# Designing a minibinder for a YceI-like protein

The target is a lipid/polyisoprenoid-binding YceI-like domain-containing protein from Bacteroidota.

Target sequence: MKKSVLFISLVVLSFAGMAQKYMTQSGTIKFFSETPVENIEAVNNQVSTVLNAENGELVFSLLIKAFVFEKALMQEHFNEKYMESDQFPKSTFKGKLLDFSLDQLSSEFTDFKVKGELTIHGVTKEIEIVAQLKLEGDQIVAKSNFTVEVADYEIKIPSAVRENIAKTIEITVNADYEPYGK

Starting binder: DKEKLEKEFEELKKIKRGFVELHLELEMDFDDSDDDKSLDKLIDKFEIILEDIRDEIKEFEKNKDEKILEKIEKLFEKIIKVLAEIFEIIEKR

A model of the two together, with the target as the first chain:
């Protein structure tokens, strides 16, 4: 048996969390760009997020290289040319659900304002959007749809393709949170 | 030795889950101390290398090239060094 496997197994640490935190590591973020030539769509199914249900604090973290495109060449360009994912490997969001308490959730979606700092391509901007949350068994189900402007994050689009890439990108977020820290 | 690589990759995925939990806690609850910033960057590096390993294993499935296997083994060596650095910081806390 390789010592690397034994060493890796010993590294597993669990922090005792608060009973009122909710987490997933398989959240989904899709972006969509409508262009005259073709629609551009990519999906990241490895999104990590935690919600503190005591105060509404919310963190998202994801690798840019985990976005999957239908066309491999577009995925390569996205990472190498547009996002520069070797230099800026992650996107993050740190913020809060405003006026949130767990008591407000039911089996039906409830709207909450979300305010915080979104970091894309090494550029951090404050945003305020709406998310919908509900309870489904022990899980919190969350979704949101909002837009970002490419220029706000200093993403350079080559002049040869500039007319084919929308200035505004639609972002769709889905997360099924499970209780964390039991 | 494809079977061995897949077994090692699955073990790393289990460790990834623990580090991602730690990472999210650091982003939410901790101050920006030098140790917290170093740990955060090392966990990012661990996640990146793990994704690279996954991609190279997929490429080896398509393309049974021994150069890909050598690249995968170098990535495993690299991620083990990152694990050692993470442990060093955790032990000091």
């Amino acid at each position: 048996m390789k010592k690397s496997v034994l060493f890796i197994s010993l590294v597993v640490l669990s922090f005792a969390g608060m009973a009122q935190k909710y987490m997933t590591q398989s959240g989904t973020i899709k972006f969509f760009s409508e262009t005259p030539v073709e629609n551009i769509e990519a999906v990241n199914n490895q999104v990590s997020t935690v919600l503190n249900a005591e105060n509404g604090e919310l963190v998202f973290s994801l690798l840019i290289k985990a976005f999957v495109f239908e066309k491999a060449l577009m995925q390569e360009h996205f990472n190498e040319k547009y996002m520069e994912s070797d230099q800026f490997p992650k996107s993050t969001f740190k913020g809060k659900l405003l006026d949130f308490s767990l008591d407000q959730l039911s089996s039906e979606f409830t709207d909450f304002k979300v305010k915080g700092e979104l970091t894309i391509h090494g550029v951090t901007k404050e945003i305020e959007i709406v998310a919908q949350l509900k309870l489904e068994g022990d899980q919190i189900v969350a979704k949101s749809n909002f837009t970002v402007e490419v220029a706000d994050y200093e993403i350079k689009i080559p002049s040869a393709v500039r007319e084919n890439i929308a200035k505004t990108i639609e972002i769709t977020v889905n997360a099924d949170y499970e209780p964390y820290g039991k | 030795d494809k079977e061995k690589l897949e077994k090692e990759f699955e073990e790393l995925k289990k460790i990834k889950r623990g580090f991602v939990e730690l990472h999210l806690e650091l982003e939410m609850d901790f101050d920006d101390s030098d140790d917290d910033k170093s740990l955060d960057k090392l966990i990012d590096k661990f996640e990146i290398i793990l994704e690279d390993i996954r991609d190279e294993i997929k490429e080896f499935e398509k393309n049974k090239d021994e150069k890909i296997l050598e690249k995968i083994e170098k990535l495993f060596e690299k991620i083990i060094k990152v694990l050692a650095e993470i442990f060093e910081i955790i032990e000091k806390r």

Every structure and binding effect described here comes from computation rather than measurement.

## The binder's helices and loop

Trial 1 makes K16L+L83N+I90N in helices 1 and 3 of the starting binder, which has no reliable placement on the target and so no contacts to assign. With these substitutions included, the binder is predicted to underperform the parent, meaning the best design so far. It still finds no clear position, so contacts cannot explain the drop.

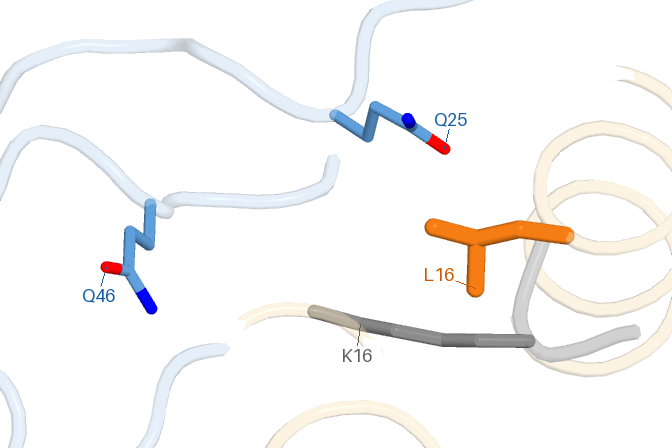
K16L near target Q25 and Q46, with the old side chain gray, the new one orange and target residues blue. Each close-up shows one of several predicted models, with close polar atoms joined by dashes; the text counts only contacts that most of the models share.

Trial 2 makes R54M in helix 2, where the arginine likewise has no assignable partner. As for this substitution, the binder ends up binding better in the prediction, and it becomes the parent. The model now settles on a position, with M54 grazing target L63. An uncharged side chain may suit that leucine better, though so light a touch hardly explains the whole gain.

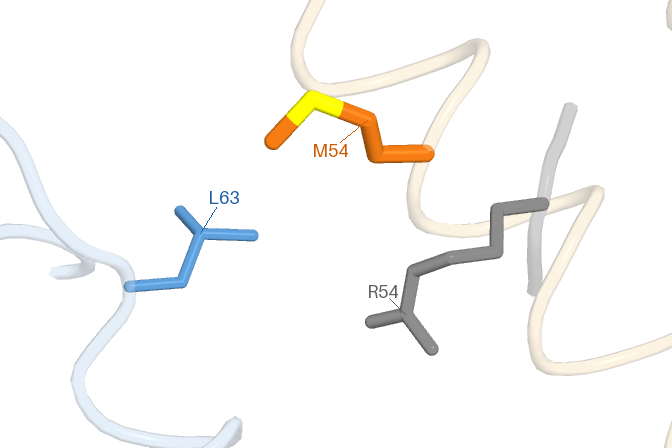
R54M beside target L63, with the old binder laid onto the new pose.

Trial 3 makes G18A+S33K, at helix 1 and loop positions that have no lasting contact with the target. Checked computationally, the pair looks like a wash and is not kept. Binder A18 stays out of contact and K33 only brushes target E57, apparently too lightly for their opposite charges to matter.

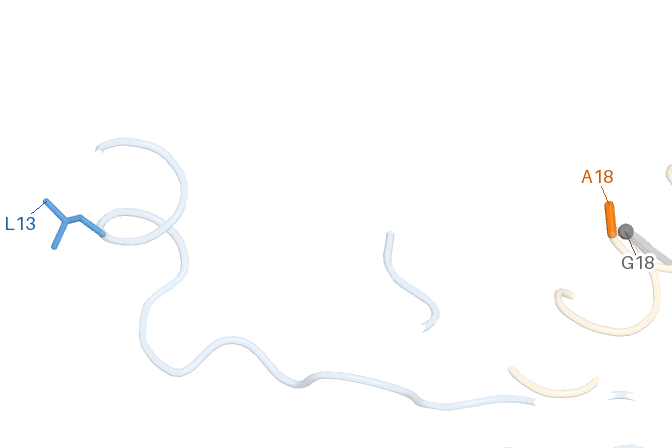
G18A, with target L13 drawn.

## Helix 1 and the target's strands

Trial 4 makes L24H+E25L+M28Y. Binder L24 rests on target M23, S48, T49 and V50, while binder E25 forms a salt bridge with target K21 and both touches and hydrogen-bonds to Y180. Binder M28 lies across target K21, V50 to N52 and E57 to V59. The resulting design is predicted to be a far looser binder than the parent, and its placement becomes uncertain. Bulky rings may fit poorly where aliphatic side chains were nestled, and leucine cannot make the glutamate's polar bonds, but these effects cannot be separated.

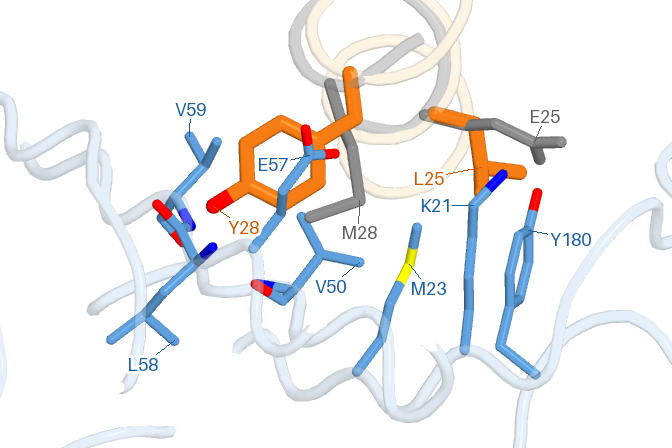
M28Y and E25L laid onto the earlier pose, near target K21, V50, E57, V59 and Y180.

Trial 5 makes R17N+E21T. Binder R17 leans on target Q25 and hydrogen-bonds to it through the binder's backbone, while E21 lies against target M23 and Y180. The pair probably leaves the binder holding the target much less tightly, as the model no longer places it reliably. Both replacements are shorter and less inclined to form a helix, so either lost reach or a weakened helix could be responsible.

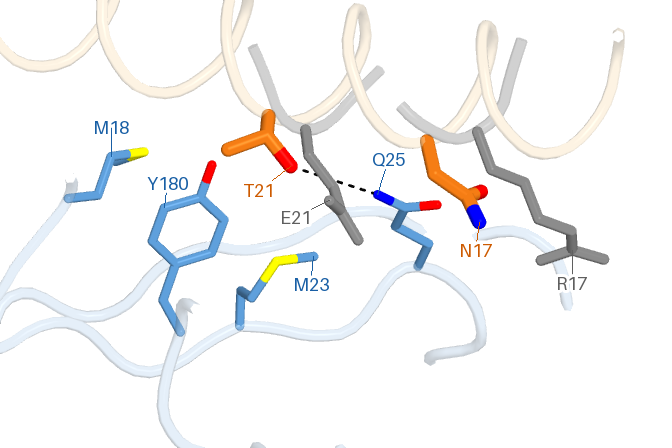
E21T and R17N near target M18, M23, Q25 and Y180.

Trial 6 makes I15T+M28Y. Binder I15 only skims target S9, whereas M28 fills the broad patch around target V50 and V59. As long as this pair is included, the binder is expected to fall far short of the parent. Again no dependable complex emerges. M28Y is shared with trial 4, which suggests that a rigid ring cannot replace the flexible methionine, although it is never tested alone.

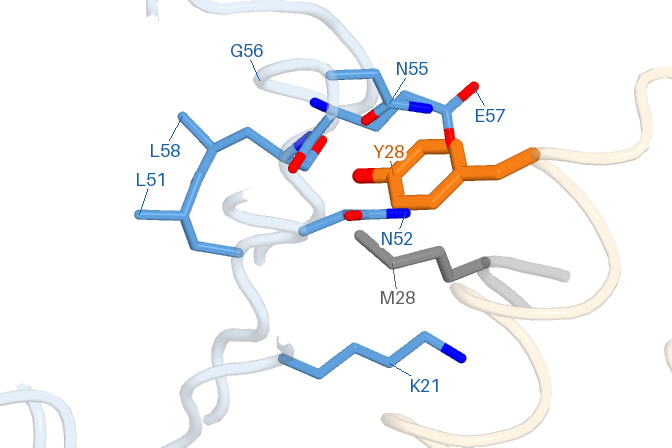
M28Y laid onto the earlier pose, near target K21, L51, N52, E57 and L58.

## Helix 2 and the neighboring face of helix 1

Trial 7 makes E25M+F30Y+E51H. Binder E25 has its polar bonds to target K21 and Y180, F30 in the loop has no steady partner, and E51 in helix 2 just reaches target K90. As for this trio, the binder ends up with better predicted binding, and all three substitutions carry forward.

The binder shifts on the target. Its M25 lies against target K21 and Y180, Y30 grazes target K94, and H51 sits on target K65 and A66, hydrogen-bonding to the K65 backbone. Binder D44 gains packing and a salt bridge with target K90, and binder E27 trades its salt bridge with K94 for a hydrogen bond from its own backbone. Firmer seating of helix 2 may explain the gain, but no single substitution can claim it. The salt bridge at position 25 is evidently dispensable in this combination.

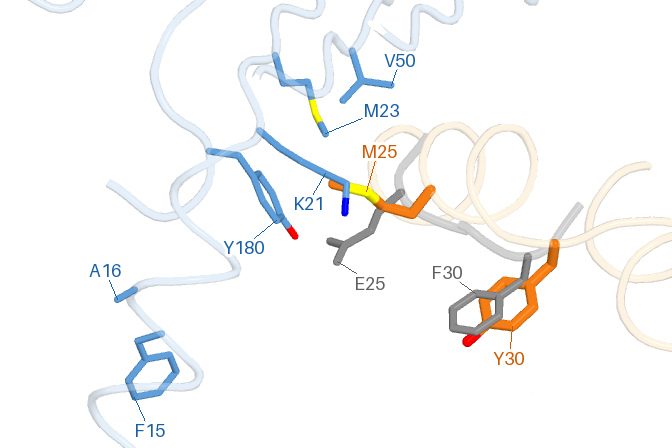
E25M and F30Y, with target residues including K21, M23, V50 and Y180.

Trial 8 makes M28V alone, at the methionine touching target K21, V50, N52 and E57 to V59. Checked in silico, it looks like a downgrade in binding. Valine keeps target K21, V50, E57 and V59 but loses N52 and L58. Binder E27 regains its salt bridge with target K94, and binder D29 no longer sits close to the like charge of target E57, yet these changes do not compensate. The short, branched valine probably underfills the site.

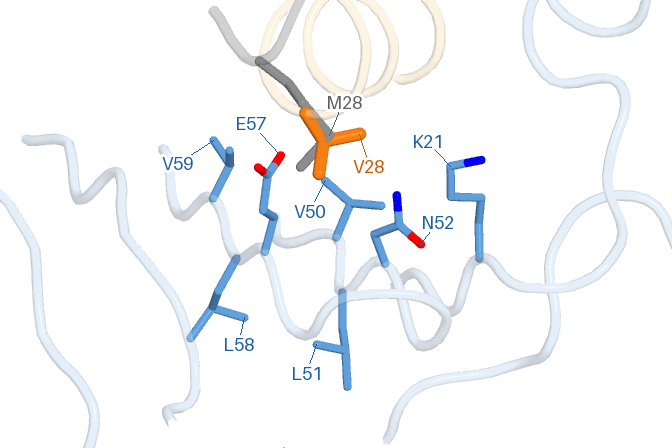
M28V among target K21, V50, N52, E57, L58 and V59.

Trial 9 makes V20Y+L24N. Binder V20 touches target Q25, and L24 covers target M23 and S48 to V50. Evaluated together, these give a much looser predicted binder than the parent, with no trustworthy placement. A polar amide is a plausible misfit against methionine and valine, but this trial alone cannot clear the tyrosine.

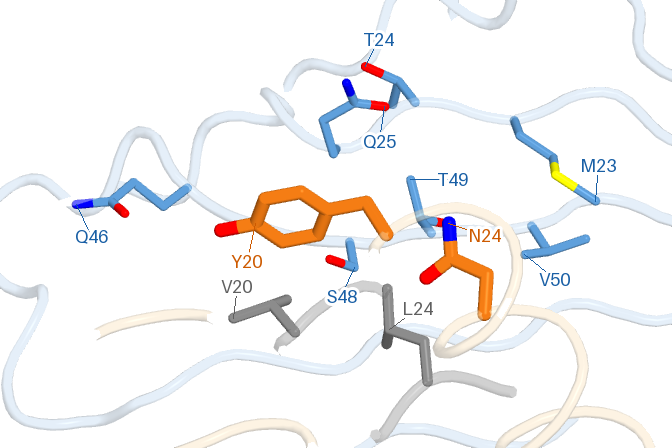
L24N and V20Y near target M23, Q25, S48, T49 and V50.

Trial 10 makes E21M+H23Y+D44S. Binder E21 rests on target M23 and Y180, H23 lightly meets target S61 and K90, and D44 has its salt bridge with K90. The set probably leaves predicted binding about as tight as before, and the parent stays.

In a shifted pose, binder M21 adds target V50, Y23 hydrogen-bonds to target S61 and K90, and S44 only brushes K90, which now pairs with binder E27. Binder R17 gains target M23 and Y180 but loses its hydrogen bond to Q25, while binder M25 and M28 lose target Y180 and K21, respectively. Gains and losses seem to cancel.

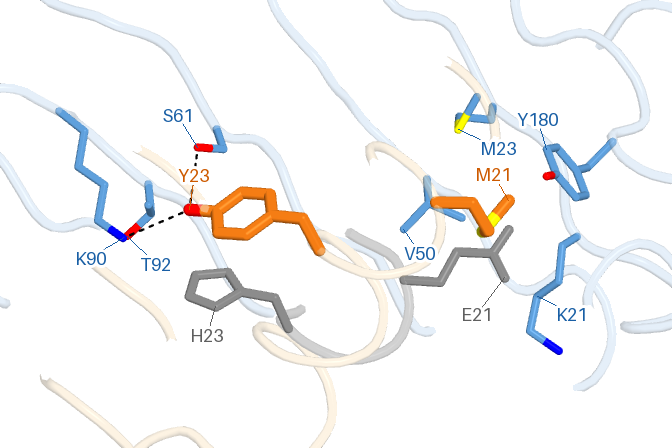
E21M and H23Y near target M23, V50, S61, K90 and Y180, with the old binder laid onto the new pose.

Trial 11 makes I43F, at a helix 2 position with no persistent target contact. With it included, the binder is predicted to outbind the parent, and it takes over that role. F43 makes no steady contact either. Binder E27 recovers its salt bridge with target K94, while R17 stops leaning on target Q25 and H51 loses its hydrogen bond to target K65. These contacts do not explain the gain, which might come from altered packing within the binder.

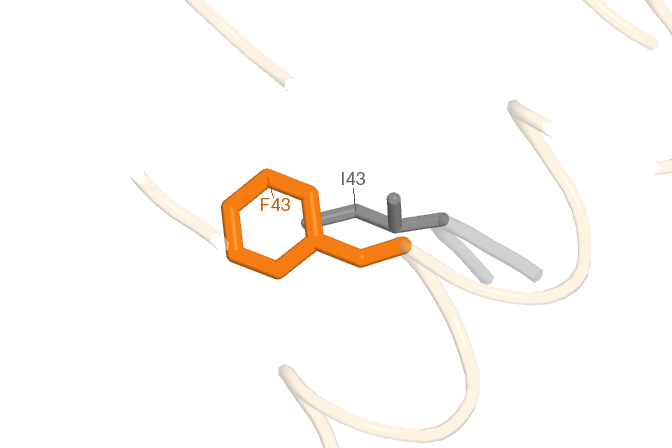
I43F, with no target residue close enough to be drawn.

## Along helix 1, from position 17 to position 27

Trial 12 makes V20Y by itself, at the valine touching target Q25. As for this substitution, the modelled binder ends up binding about as well as before, and it is not adopted. Tyrosine keeps the same partner, so the position seems to have spare room. Although the parent has since gained F43, this points to L24N as the likely problem in trial 9.

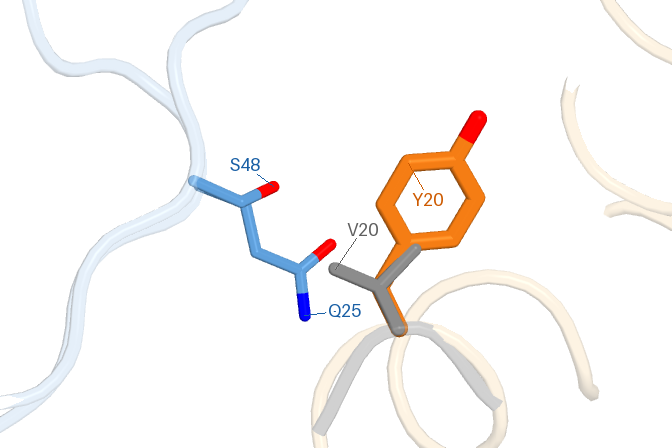
V20Y beside target Q25 and S48.

Trial 13 makes L24M, at the leucine seated on target M23 and S48 to V50. Checked computationally, it looks like a large downgrade. Methionine retains those partners and also reaches target V59, F60 and S61. Binder K16 gains a hydrogen bond to target Q46, while binder M25 loses target M23. More contacts need not mean a better fit: the site may prefer leucine's compact, branched shape, though the contacts alone do not account for so large a drop.

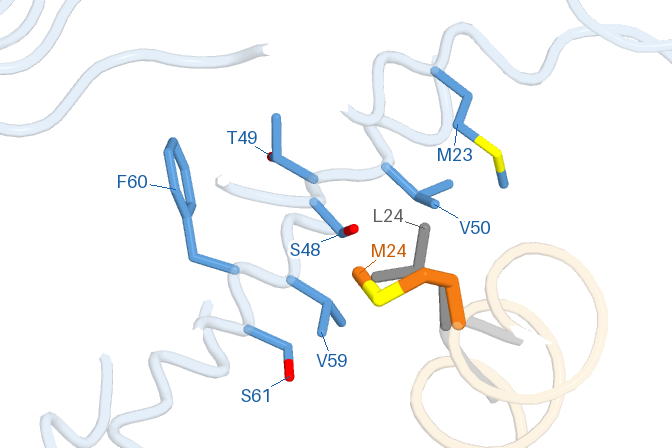
L24M near target M23, S48 to V50 and V59 to S61, with the old binder laid onto the new pose.

Trial 14 makes L24E, replacing the same leucine over target M23 and V50. The resulting design is predicted to bind far more loosely than the parent, and the model cannot place it with confidence. Burying a carboxylate there would probably be costly. Since methionine also fares badly, the site appears to select for shape as well as hydrophobicity.

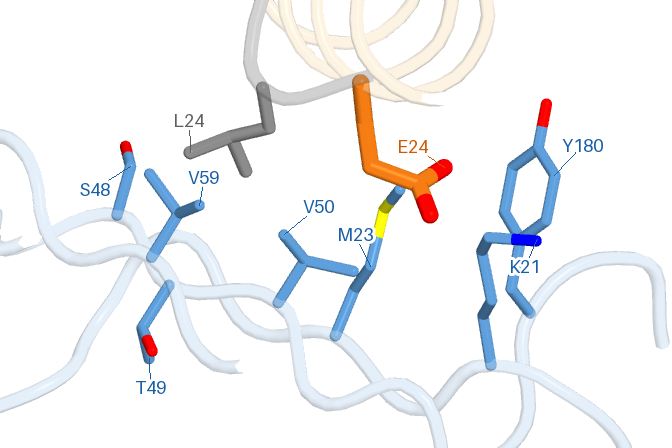
L24E laid onto the earlier pose, near target M23, S48, T49 and V50.

Trial 15 makes R17K+E21L. Binder R17 has its backbone hydrogen bond to target Q25, and E21 lies on target M23 and Y180. The pair probably leaves the binder much more weakly attached, with no well-defined predicted complex. Both replacements suit a helix, so the helix weakening proposed in trial 5 would not cover this case. Side-chain shape or reach may matter, but neither position is isolated.

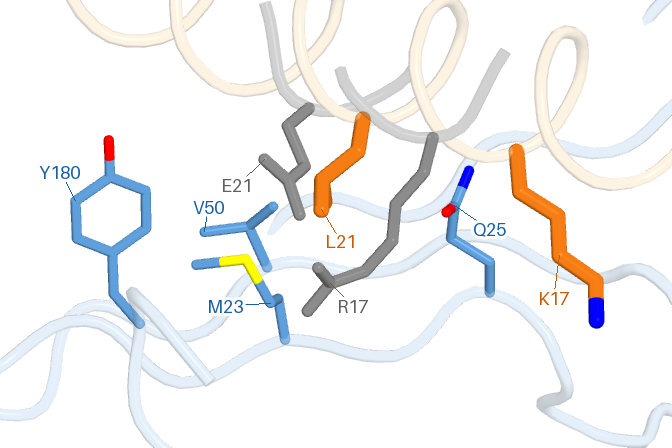
E21L and R17K near target M23, Q25, V50 and Y180.

Trial 16 makes L22Q+E27L. Binder L22 has no regular target partner, while E27 holds target K94 through both a salt bridge and a backbone hydrogen bond. As long as this pair is included, the binder is expected to outbind the parent, so both substitutions are kept.

Binder Q22 remains out of contact. L27 gives up the salt bridge but keeps the backbone bond and settles against target V59. Binder H51 regains its hydrogen bond to the target K65 backbone, and M28 loses target K21. Covering a valine may be worth more than an exposed ion pair, although Q22 could also contribute.

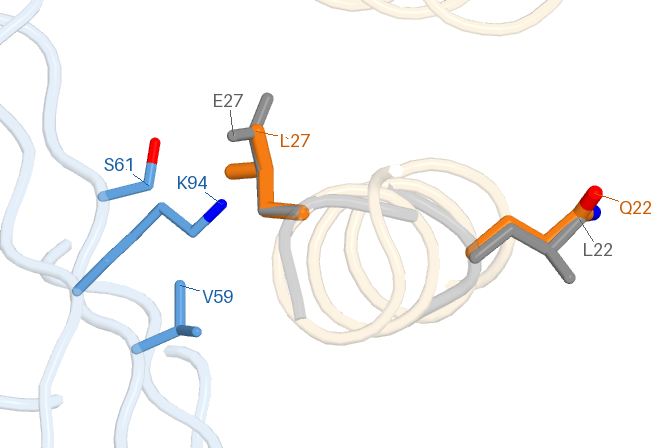
E27L and L22Q, with target V59, S61 and K94.

Trial 17 makes E21K+L27I. Binder E21 contacts target M23 and Y180, and L27 has target V59 and its backbone bond to K94. As for this pair, the binder ends up with far worse predicted binding and no credible placement. Lysine puts a positive charge in the neighborhood of target K21, and isoleucine branches close to the helix backbone. Either could disturb the fit.

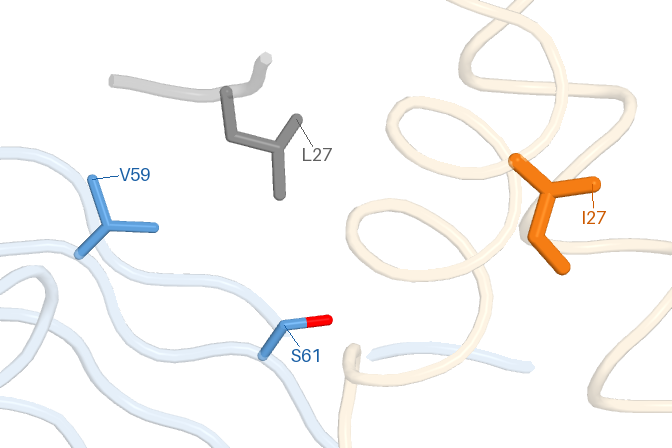
L27I laid onto the earlier pose, beside target V59 and S61.

Trial 18 makes M25A+L27Y. Binder M25 spans target K21, M23 and Y180, while L27 lies on target V59 and bonds to K94. Checked in silico, this looks like a major downgrade in binding. Binder A25 has no lasting contact, and Y27 touches target V59 and K94 without the backbone bond. Binder D44 gains packing against target K90, but M28 loses target V59. Alanine probably leaves a gap, and the tyrosine may crowd its neighbor.

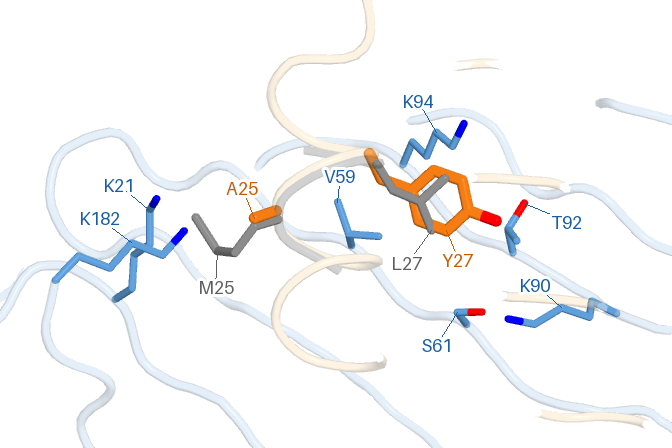
L27Y and M25A near target K21, V59, S61, K90 and K94.

## The whole interface

The best design comes from trial 16 and carries L22Q+E25M+E27L+F30Y+I43F+E51H+R54M. It has a confidently modelled interface and far better predicted binding than the start.

Final binder: DKEKLEKEFEELKKIKRGFVEQHLMLLMDYDDSDDDKSLDKLFDKFEIILHDIMDEIKEFEKNKDEKILEKIEKLFEKIIKVLAEIFEIIEKR

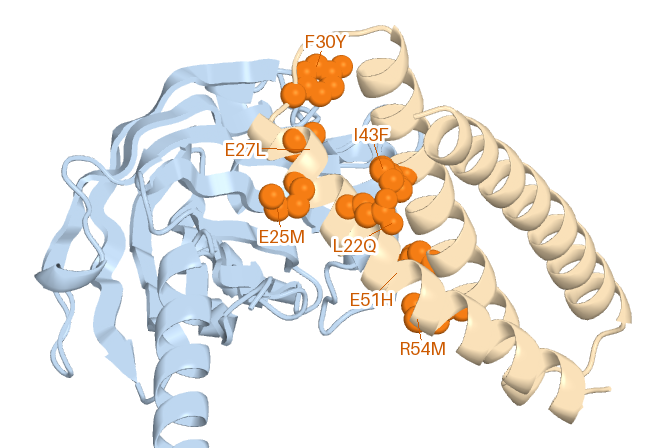
The final complex, with the target pale blue, the binder pale orange and side chains that differ from the start as orange spheres.

The predictions favor a hydrophobic face on helix 1, fitted closely to the target's strands. Position 24 has the clearest preference, for leucine over target M23 and S48 to V50. Position 28 favors a long, flexible methionine reaching target V50, N52, E57 and V59. On evidence from combined substitutions, methionine suits position 25 against target K21, M23 and Y180, and leucine suits position 27 against target V59. Binder R17 and E21 are safest retained, whereas position 20 accepts valine or tyrosine.

Helix 2 supplies more polar support in the model. Binder D44 and E47 form salt bridges with target K90, I48 rests on target P89, and H51 meets target L63, K65 and A66. The predictions also favor keeping M54 and F43, though neither has a steady target contact in the final complex.

They argue against polar, charged or longer replacements for binder L24, shortening M28 and, less certainly, shortening M25 or putting tyrosine at 27 or 28. Throughout, predicted binding appears to depend more on how well side chains fit than on how many contacts or salt bridges they make.